Scientist: How does the starting minibinder sit on its target, a GP-PDE domain-containing protein?

Target: MSSISYPSDETSLRARIIAHRGFWIEPTEKNSLSAFIRALTNGFGIETDVRDLDGELVISHDPARSSEKHISFSAFLEIYKSIGTDGWLALNIKSDGLSGWITDHLEKFAIKNAFVFDMSVPDMRHYMNSRVNVFTRMSDIEPVACCVERCAGVWVDSFDEPYATSSLINSVAKERRFAAIVSPELHKKNHIDAWSDWASSFNLNENGRLMLCTDFPSEALEYFGDNDD

Starting design: GITIREVPSDDPNYRRFEVVIEKSGQKVYFTAPVDAEVRVDRLNYNGVDILIAKVYEKNGYRTVIVVTDKGLVRQARYLVPEQR

The predicted pose of the binder on its target:
Amino acid sequence: MSSISYPSDETSLRARIIAHRGFWIEPTEKNSLSAFIRALTNGFGIETDVRDLDGELVISHDPARSSEKHISFSAFLEIYKSIGTDGWLALNIKSDGLSGWITDHLEKFAIKNAFVFDMSVPDMRHYMNSRVNVFTRMSDIEPVACCVERCAGVWVDSFDEPYATSSLINSVAKERRFAAIVSPELHKKNHIDAWSDWASSFNLNENGRLMLCTDFPSEALEYFGDNDD
Amino acid sequence: GITIREVPSDDPNYRRFEVVIEKSGQKVYFTAPVDAEVRVDRLNYNGVDILIAKVYEKNGYRTVIVVTDKGLVRQARYLVPEQR
Repeated sequence: MSSISYPSDETSLRARIIAHRGFWIEPTEKNSLSAFIRALTNGFGIETDVRDLDGELVISHDPARSSEKHISFSAFLEIYKSIGTDGWLALNIKSDGLSGWITDHLEKFAIKNAFVFDMSVPDMRHYMNSRVNVFTRMSDIEPVACCVERCAGVWVDSFDEPYATSSLINSVAKERRFAAIVSPELHKKNHIDAWSDWASSFNLNENGRLMLCTDFPSEALEYFGDNDD
Repeated sequence: GITIREVPSDDPNYRRFEVVIEKSGQKVYFTAPVDAEVRVDRLNYNGVDILIAKVYEKNGYRTVIVVTDKGLVRQARYLVPEQR
């Protein structure tokens, strides 16, 4: 698969700021309709979790239960399409065996600004044989990016140590490869020093292959979109 | 549900719209330049009615207004660079 099809690198910074589980103000809003609408209304992307339940794709971080109400993936995509933004969808795949369904849903809604990540390695191979954008993962606890030459990008995380440095990110996003950077607050760590390092070393606003997943999308837009112009 | 209608505008360069959440009587207003395209979409998700209004200005700005029959109101205006 030497001819990887890369997504567009011309989306705005706003569209490349990915609201982690939506743009929530209160933790109870995570992965809710309210958080998704707030993110999309403001033109941000969304990171969310996809599973299956009773023959349907659903939004759920934890294992889905028939006794609970879940936003269907189809409804989520319909809302995304109806608001009509270019915000990137980062789809955390929590269940094996969904590649055909995910691909079909994205094609049905003609969604181009989406990628899948965090699937098991055996399951990743099915996505790499489809037309969906695949990001492999890389972190301080998993420092070798599996199958990177067959992926459109890399999801760069830092669990225990400051791993996603500006130097690493520049090396990952070389050539045409994308990098989605995980902000430290996703792991309850202070983000200011990391944002400062990144801003001093590359221009997130002008490099369309760099994306940021954050709990603070409005703050990130202000911070990284603030130019001397 | 949710109703939307064009209402009188104090500025002849702008159109004005009123959105009403019928259950509560809550009203939301927005404006659009007379030469802007205004699109309205509707959907229902698990019994929640959602109205989405979008204003496409000639200068590249987009206003997005989302109203639900549960009282959620979101509105934002920002520049959307041309893509392709």

Colleague: The structures and outcomes here are all computed, and none is measured. The binder lays four strands across the target's helices. Binder Leu43, Tyr45, Ile50, Ile52, Val66 and Leu72 cover a hydrophobic patch formed by target Leu33, Ile37, Ile79 and Ile83. Next to it, binder Val64, Arg74 and Ala76 meet target Thr41, while binder Lys54 and Arg62 hydrogen-bond to the target backbone.

Scientist: What happens with Ile50Phe + Lys54Ile + Arg74Gly?

Colleague: Predicted affinity is far lower than for the start. Binder Phe50 reaches target Ile37 as well as Leu33, but Ile54 cannot make lysine's hydrogen bond to target Ser82. Gly74 gives up target Ile37 and Arg38 and only grazes Thr41. These losses may outweigh the gain, though no single substitution can be blamed.

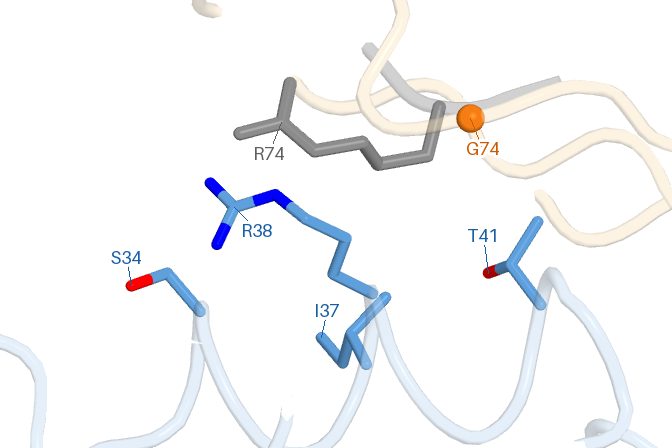
Arg74Gly, with the old residue gray, the new one orange, and target Ser34, Ile37, Arg38 and Thr41 blue. In every panel, a dashed line is a polar contact in that particular model; only those that persist from model to model count as bonds in the text.

Scientist: And Asp41Gly + Tyr45Ile + Gln83Tyr?

Colleague: This candidate ranks better and becomes the incumbent, the design that new substitutions build on. Binder Ile45 keeps target Ala75 and trades Leu33 and Ile71 for Ile79. The pose shifts, letting binder Asn46 hydrogen-bond to the backbone of target His70 and binder Val48 reach Leu33. Neither Gly41 nor Tyr83 makes a lasting contact, so a better fit at position 45 is plausible, but not isolated.

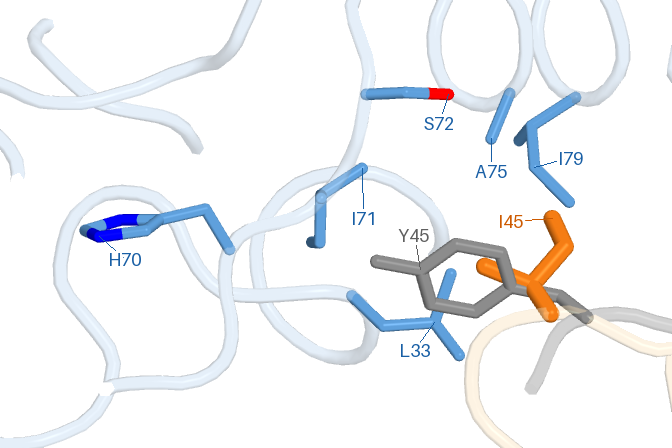
Tyr45Ile among target Leu33, Ile71, Ala75 and Ile79.

Scientist: How does Ile52Leu + Leu72Gln + Arg84Glu fare?

Colleague: By the model, it is much less likely to bind. Binder Leu52 still meets target Ser82 and Ile83, and position 84 stays free. Gln72, however, loses leucine's contacts with target Ser34 and Ile37, and in the shifted pose binder Val66 leaves Ile37, Thr41 and Ile83. A polar amide may suit this patch poorly, though the new shape at 52 could also matter.

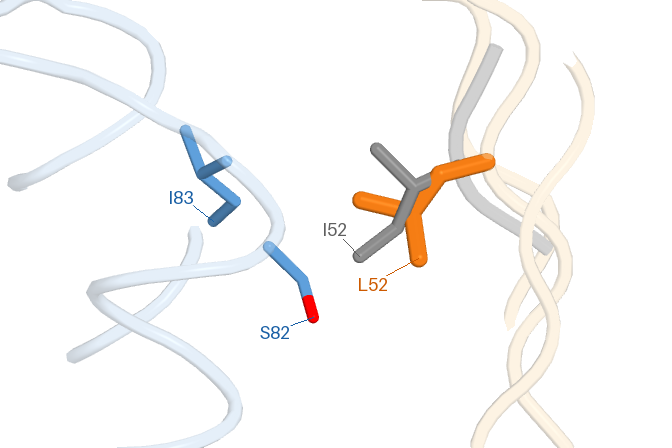
Ile52Leu beside target Ser82 and Ile83.

Scientist: What about Ile65Val alone?

Colleague: The ranking hardly moves, so the incumbent stays. Neither side chain holds a contact with the target, which may be why one carbon fewer matters so little.

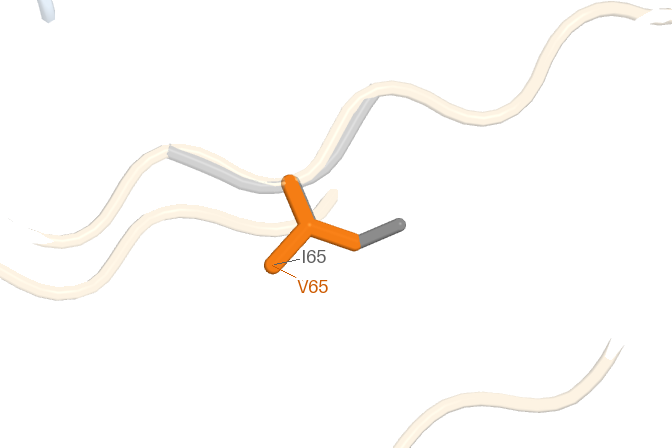
Ile65Val, with no target residue near enough to draw.

Scientist: What does Ile45Arg + Asn46Glu + Val66Met do?

Colleague: It is predicted to impair binding severely. The model cannot place this binder reliably, so there are no new contacts to interpret. In the incumbent, Ile45 lies on target Ala75 and Ile79, Asn46 bonds to His70, and Val66 rests on Ile37, Thr41 and Ile83. Added charge and length could disrupt that largely nonpolar fit.

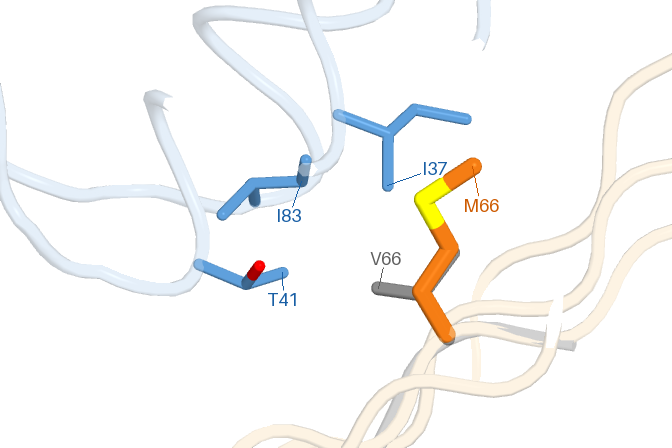
Val66Met, laid onto the incumbent's pose, with target Ile37, Thr41 and Ile83.

Scientist: And Gly41Asp, which restores the starting residue?

Colleague: Predicted affinity is higher, making this the incumbent. Binder Asp41 only brushes target Ser82, which explains little. Elsewhere, binder Val64 regains target Thr41 as Val66 loses it, and binder Arg74 returns to Ile37 and Arg38. Replacing a flexible glycine may steady the strand.

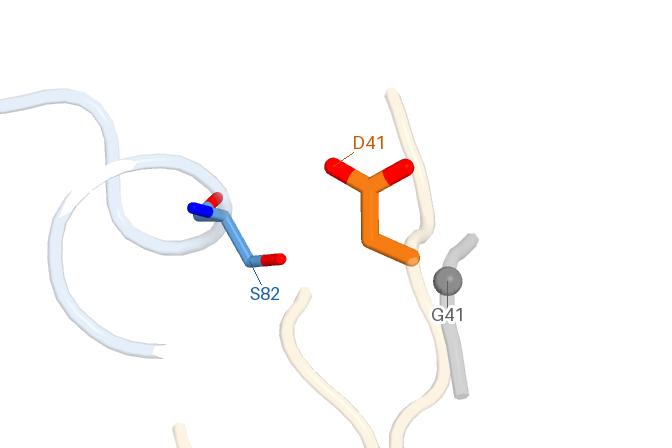
Gly41Asp near target Ser82.

Scientist: How about Val64Gln?

Colleague: That ranks far worse. Valine sits against target Thr41, whereas glutamine hydrogen-bonds to the backbone of target Ile83. The pose moves, binder Ile52 comes off Ile83, and binder Arg62 loses its bond to target Gly84. The longer side chain seems to gain its hydrogen bond at its neighbours' expense.

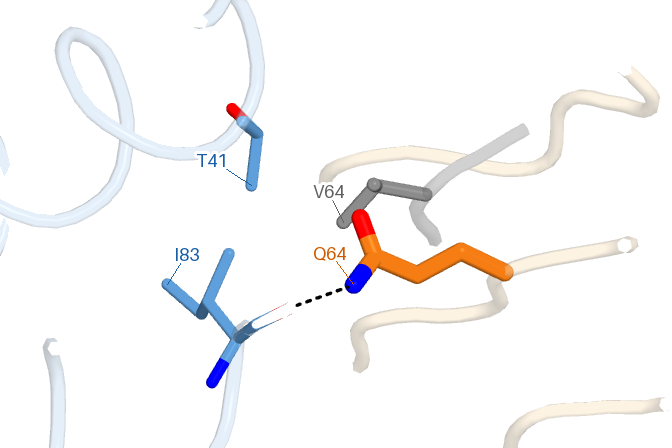
Val64Gln with target Thr41 and Ile83.

Scientist: What comes of Arg74Val?

Colleague: It is predicted to improve binding and is carried forward. Binder Arg74 holds a positive charge close to target Arg38. Valine keeps contact with Arg38 and Thr41 without that charge, although it no longer reaches Ile37. Binder Ile45, Ile50 and Val66 also pick up target Leu33, Ile37 and Thr41, respectively. Less repulsion and a compact, strand-favoring side chain probably help the sheet settle.

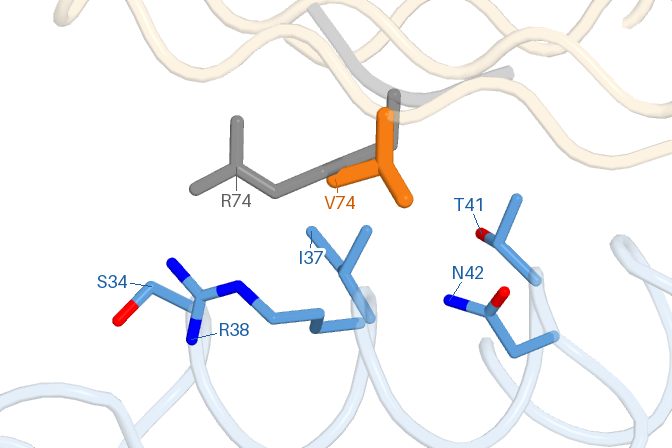
Arg74Val facing target Ile37, Arg38 and Thr41.

Scientist: And Tyr83Trp?

Colleague: Predicted affinity is about the same, and tyrosine stays. In this binder loop, tyrosine just skims target Asp86 and tryptophan finds no stable partner, so the larger ring appears to add nothing. Binder Asn46 loses its contact with target Lys69 at no evident cost.

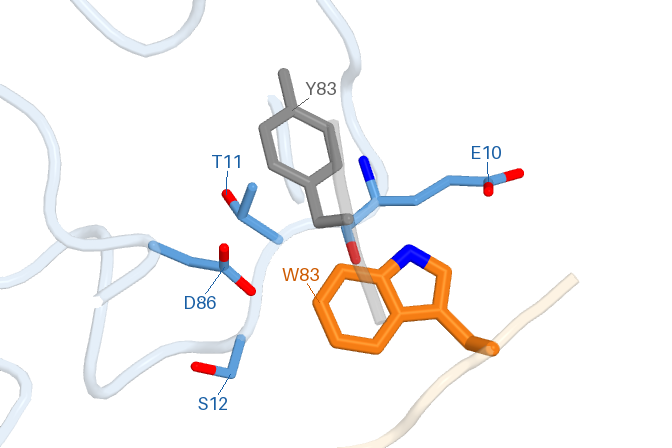
Tyr83Trp near target Glu10, Thr11, Ser12 and Asp86, with the old binder laid onto the new pose.

Scientist: Where does Ile65Val + Gln75Met + Tyr83Gln land?

Colleague: It ranks roughly level with the incumbent and is not kept. Binder Val65 and Gln83 have no persistent target contact, and Met75 grazes target Thr41 just as glutamine does. All three positions seem peripheral to the interface.

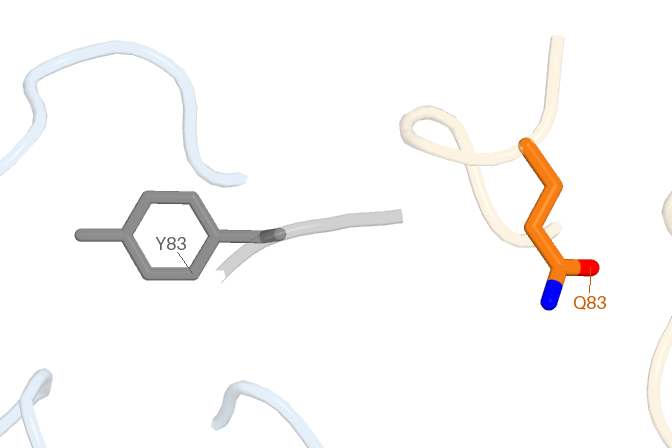
Tyr83Gln, with the old binder laid onto the new pose and no target residue close enough to show.

Scientist: What about Asn46Asp + Val64Ser + Tyr78His?

Colleague: The model finds it about as likely to bind, so the incumbent holds. Binder Asp46 loses the backbone bond to target His70, and Ser64 only brushes Thr41. His78 keeps target Arg14 and Asn42 but lacks tyrosine's hydrogen bonds to the Thr41 and Gly43 backbone. The contacts don't explain why these losses cost so little. Serine's acceptance here does suggest that glutamine's problem at 64 is size more than polarity.

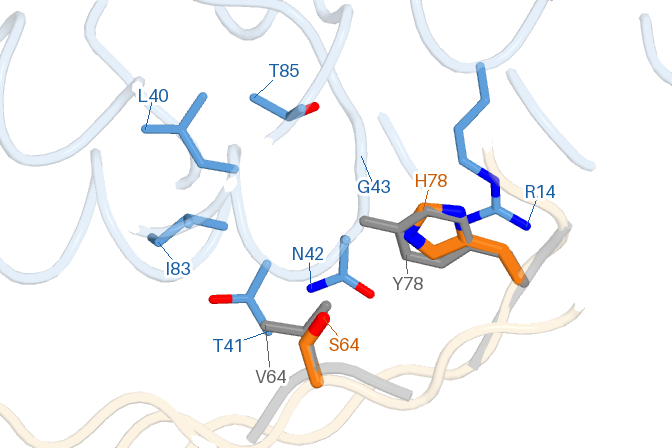
Tyr78His and Val64Ser with target Arg14, Thr41, Asn42, Gly43 and Ile83.

Scientist: And Tyr83Gln by itself?

Colleague: Predicted binding is essentially unchanged, and the incumbent stays. Only a glancing contact with target Asp86 disappears. Since the binder's Tyr83 looks dispensable and Asp41 outranks glycine, Tyr45Ile is the likeliest source of the gain from Asp41Gly + Tyr45Ile + Gln83Tyr.

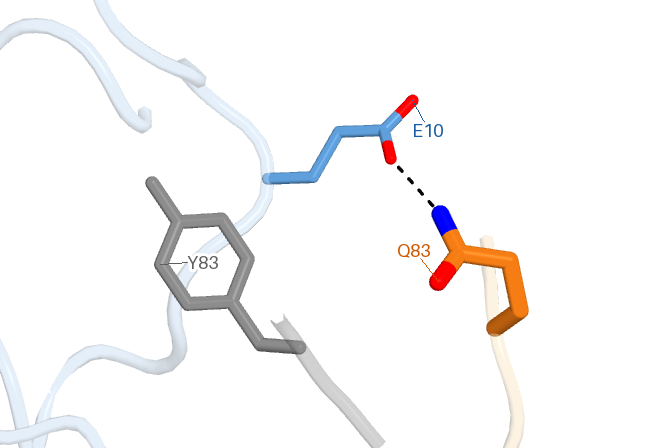
Tyr83Gln near target Glu10, with the old binder laid onto the new pose.

Scientist: What does Lys54Arg do?

Colleague: It ranks about the same, so lysine remains. Both side chains donate a hydrogen bond to the backbone of target Ser82, and apparently either serves. Arginine also leans on target Ile83, with no clear benefit.

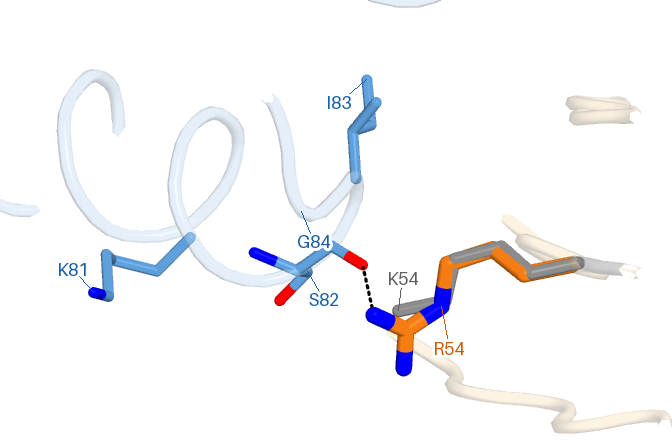
Lys54Arg beside target Lys81, Ser82, Ile83 and Gly84.

Scientist: How does Tyr78Arg compare?

Colleague: There is little change in predicted affinity, and it is not adopted. Arginine still touches target Arg14, now bringing like charges together, and gives up the ring's contacts with Asn42 and Gly43 along with both backbone bonds. Water may screen the charges at this edge, but the contacts alone don't account for the tolerance.

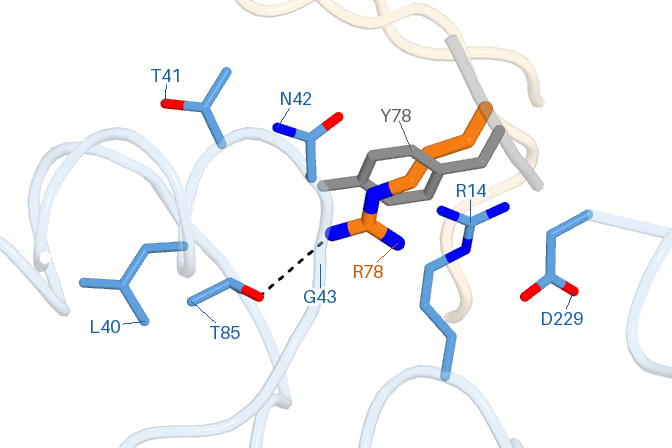
Tyr78Arg with target Arg14, Thr41, Asn42, Gly43 and Asp229.

Scientist: And Tyr78Thr?

Colleague: By the model, this candidate is about as likely to bind as the incumbent, which stays. Threonine retains only target Arg14, and binder Val66 loses target Ile83. With histidine, arginine and threonine all accepted, position 78 seems to need neither tyrosine's ring nor its hydrogen bonds.

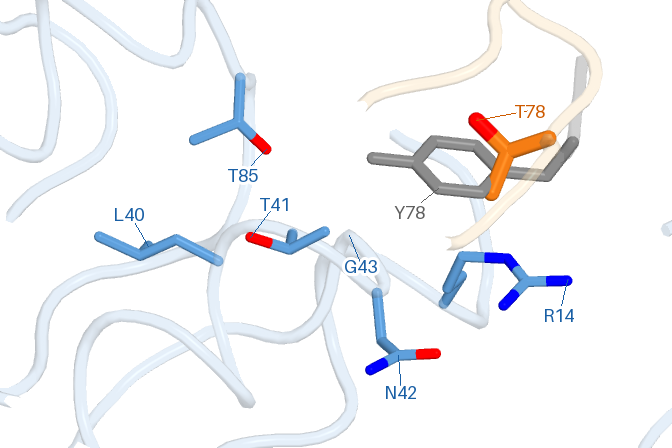
Tyr78Thr with target Arg14, Thr41, Asn42 and Gly43.

Scientist: What happens with Thr68Ile + Tyr78Phe + Tyr83Leu?

Colleague: Predicted affinity is much lower. Binder Ile68 presses on target Ile37, which threonine only grazes. Phe78 leaves tyrosine's partners for target Thr85, and Leu83 has no lasting contact. Meanwhile binder Leu43, Ile52 and Val64 lose target Ser82, Ile83 and Thr41, respectively. Because 78 and 83 tolerate other substitutions, bulk at 68 is a reasonable suspect, though it is not tested alone.

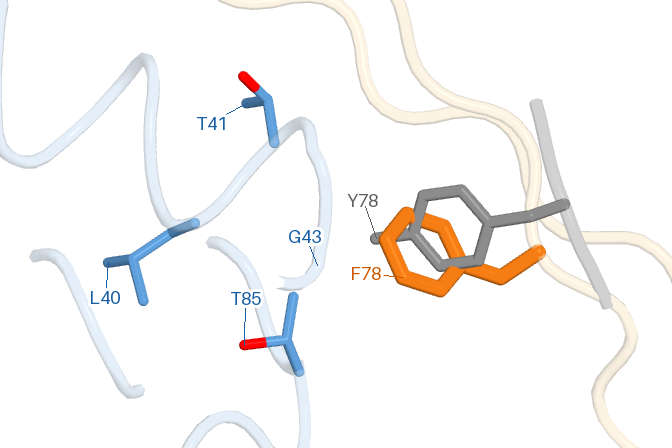
Tyr78Phe near target Leu40, Thr41, Gly43 and Thr85, with the old binder laid onto the new pose.

Scientist: Which design is best overall?

Colleague: The one carrying Tyr45Ile + Arg74Val + Gln83Tyr relative to the start, with Asp41 back in place. It ranks far better than the starting design, and its interface is predicted with confidence.

Final design: GITIREVPSDDPNYRRFEVVIEKSGQKVYFTAPVDAEVRVDRLNINGVDILIAKVYEKNGYRTVIVVTDKGLVVQARYLVPEYR

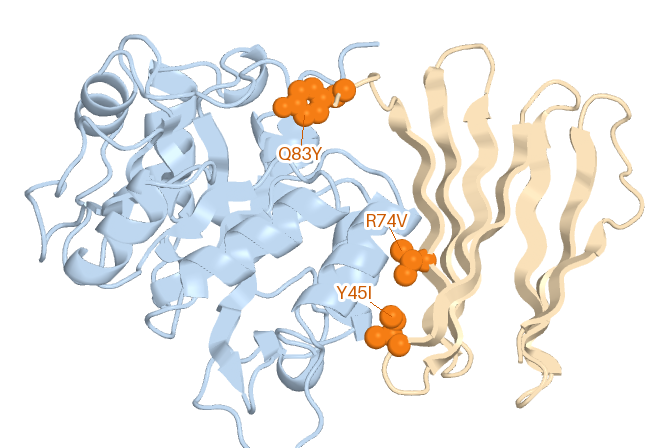
The final complex, with the target pale blue, the binder pale orange, and the Tyr45Ile, Arg74Val and Gln83Tyr side chains as orange spheres.

Scientist: So what does this target want from a binder?

Colleague: The predictions favor a sheet of aliphatic side chains over target Leu33, Ile37, Ile79 and Ile83, supplied by binder Leu43, Ile45, Val48, Ile50, Ile52, Val66 and Leu72. Around target Thr41 they favor compact residues: a small side chain at binder position 64, and valine over arginine at 74, beside target Arg38. Lysine or arginine at binder 54 can bond to the target backbone, as Arg62 does, and aspartate is preferred to glycine at binder 41. Binder positions 65, 78 and 83 allow some variety.

The clearest thing to avoid is a long side chain such as glutamine at 64. Glycine at 74, glutamine at 72, arginine at 45, extra bulk at 50, 66 or 68, and losing the hydrogen-bond donor at 54 also deserve caution, though each appears only alongside other substitutions.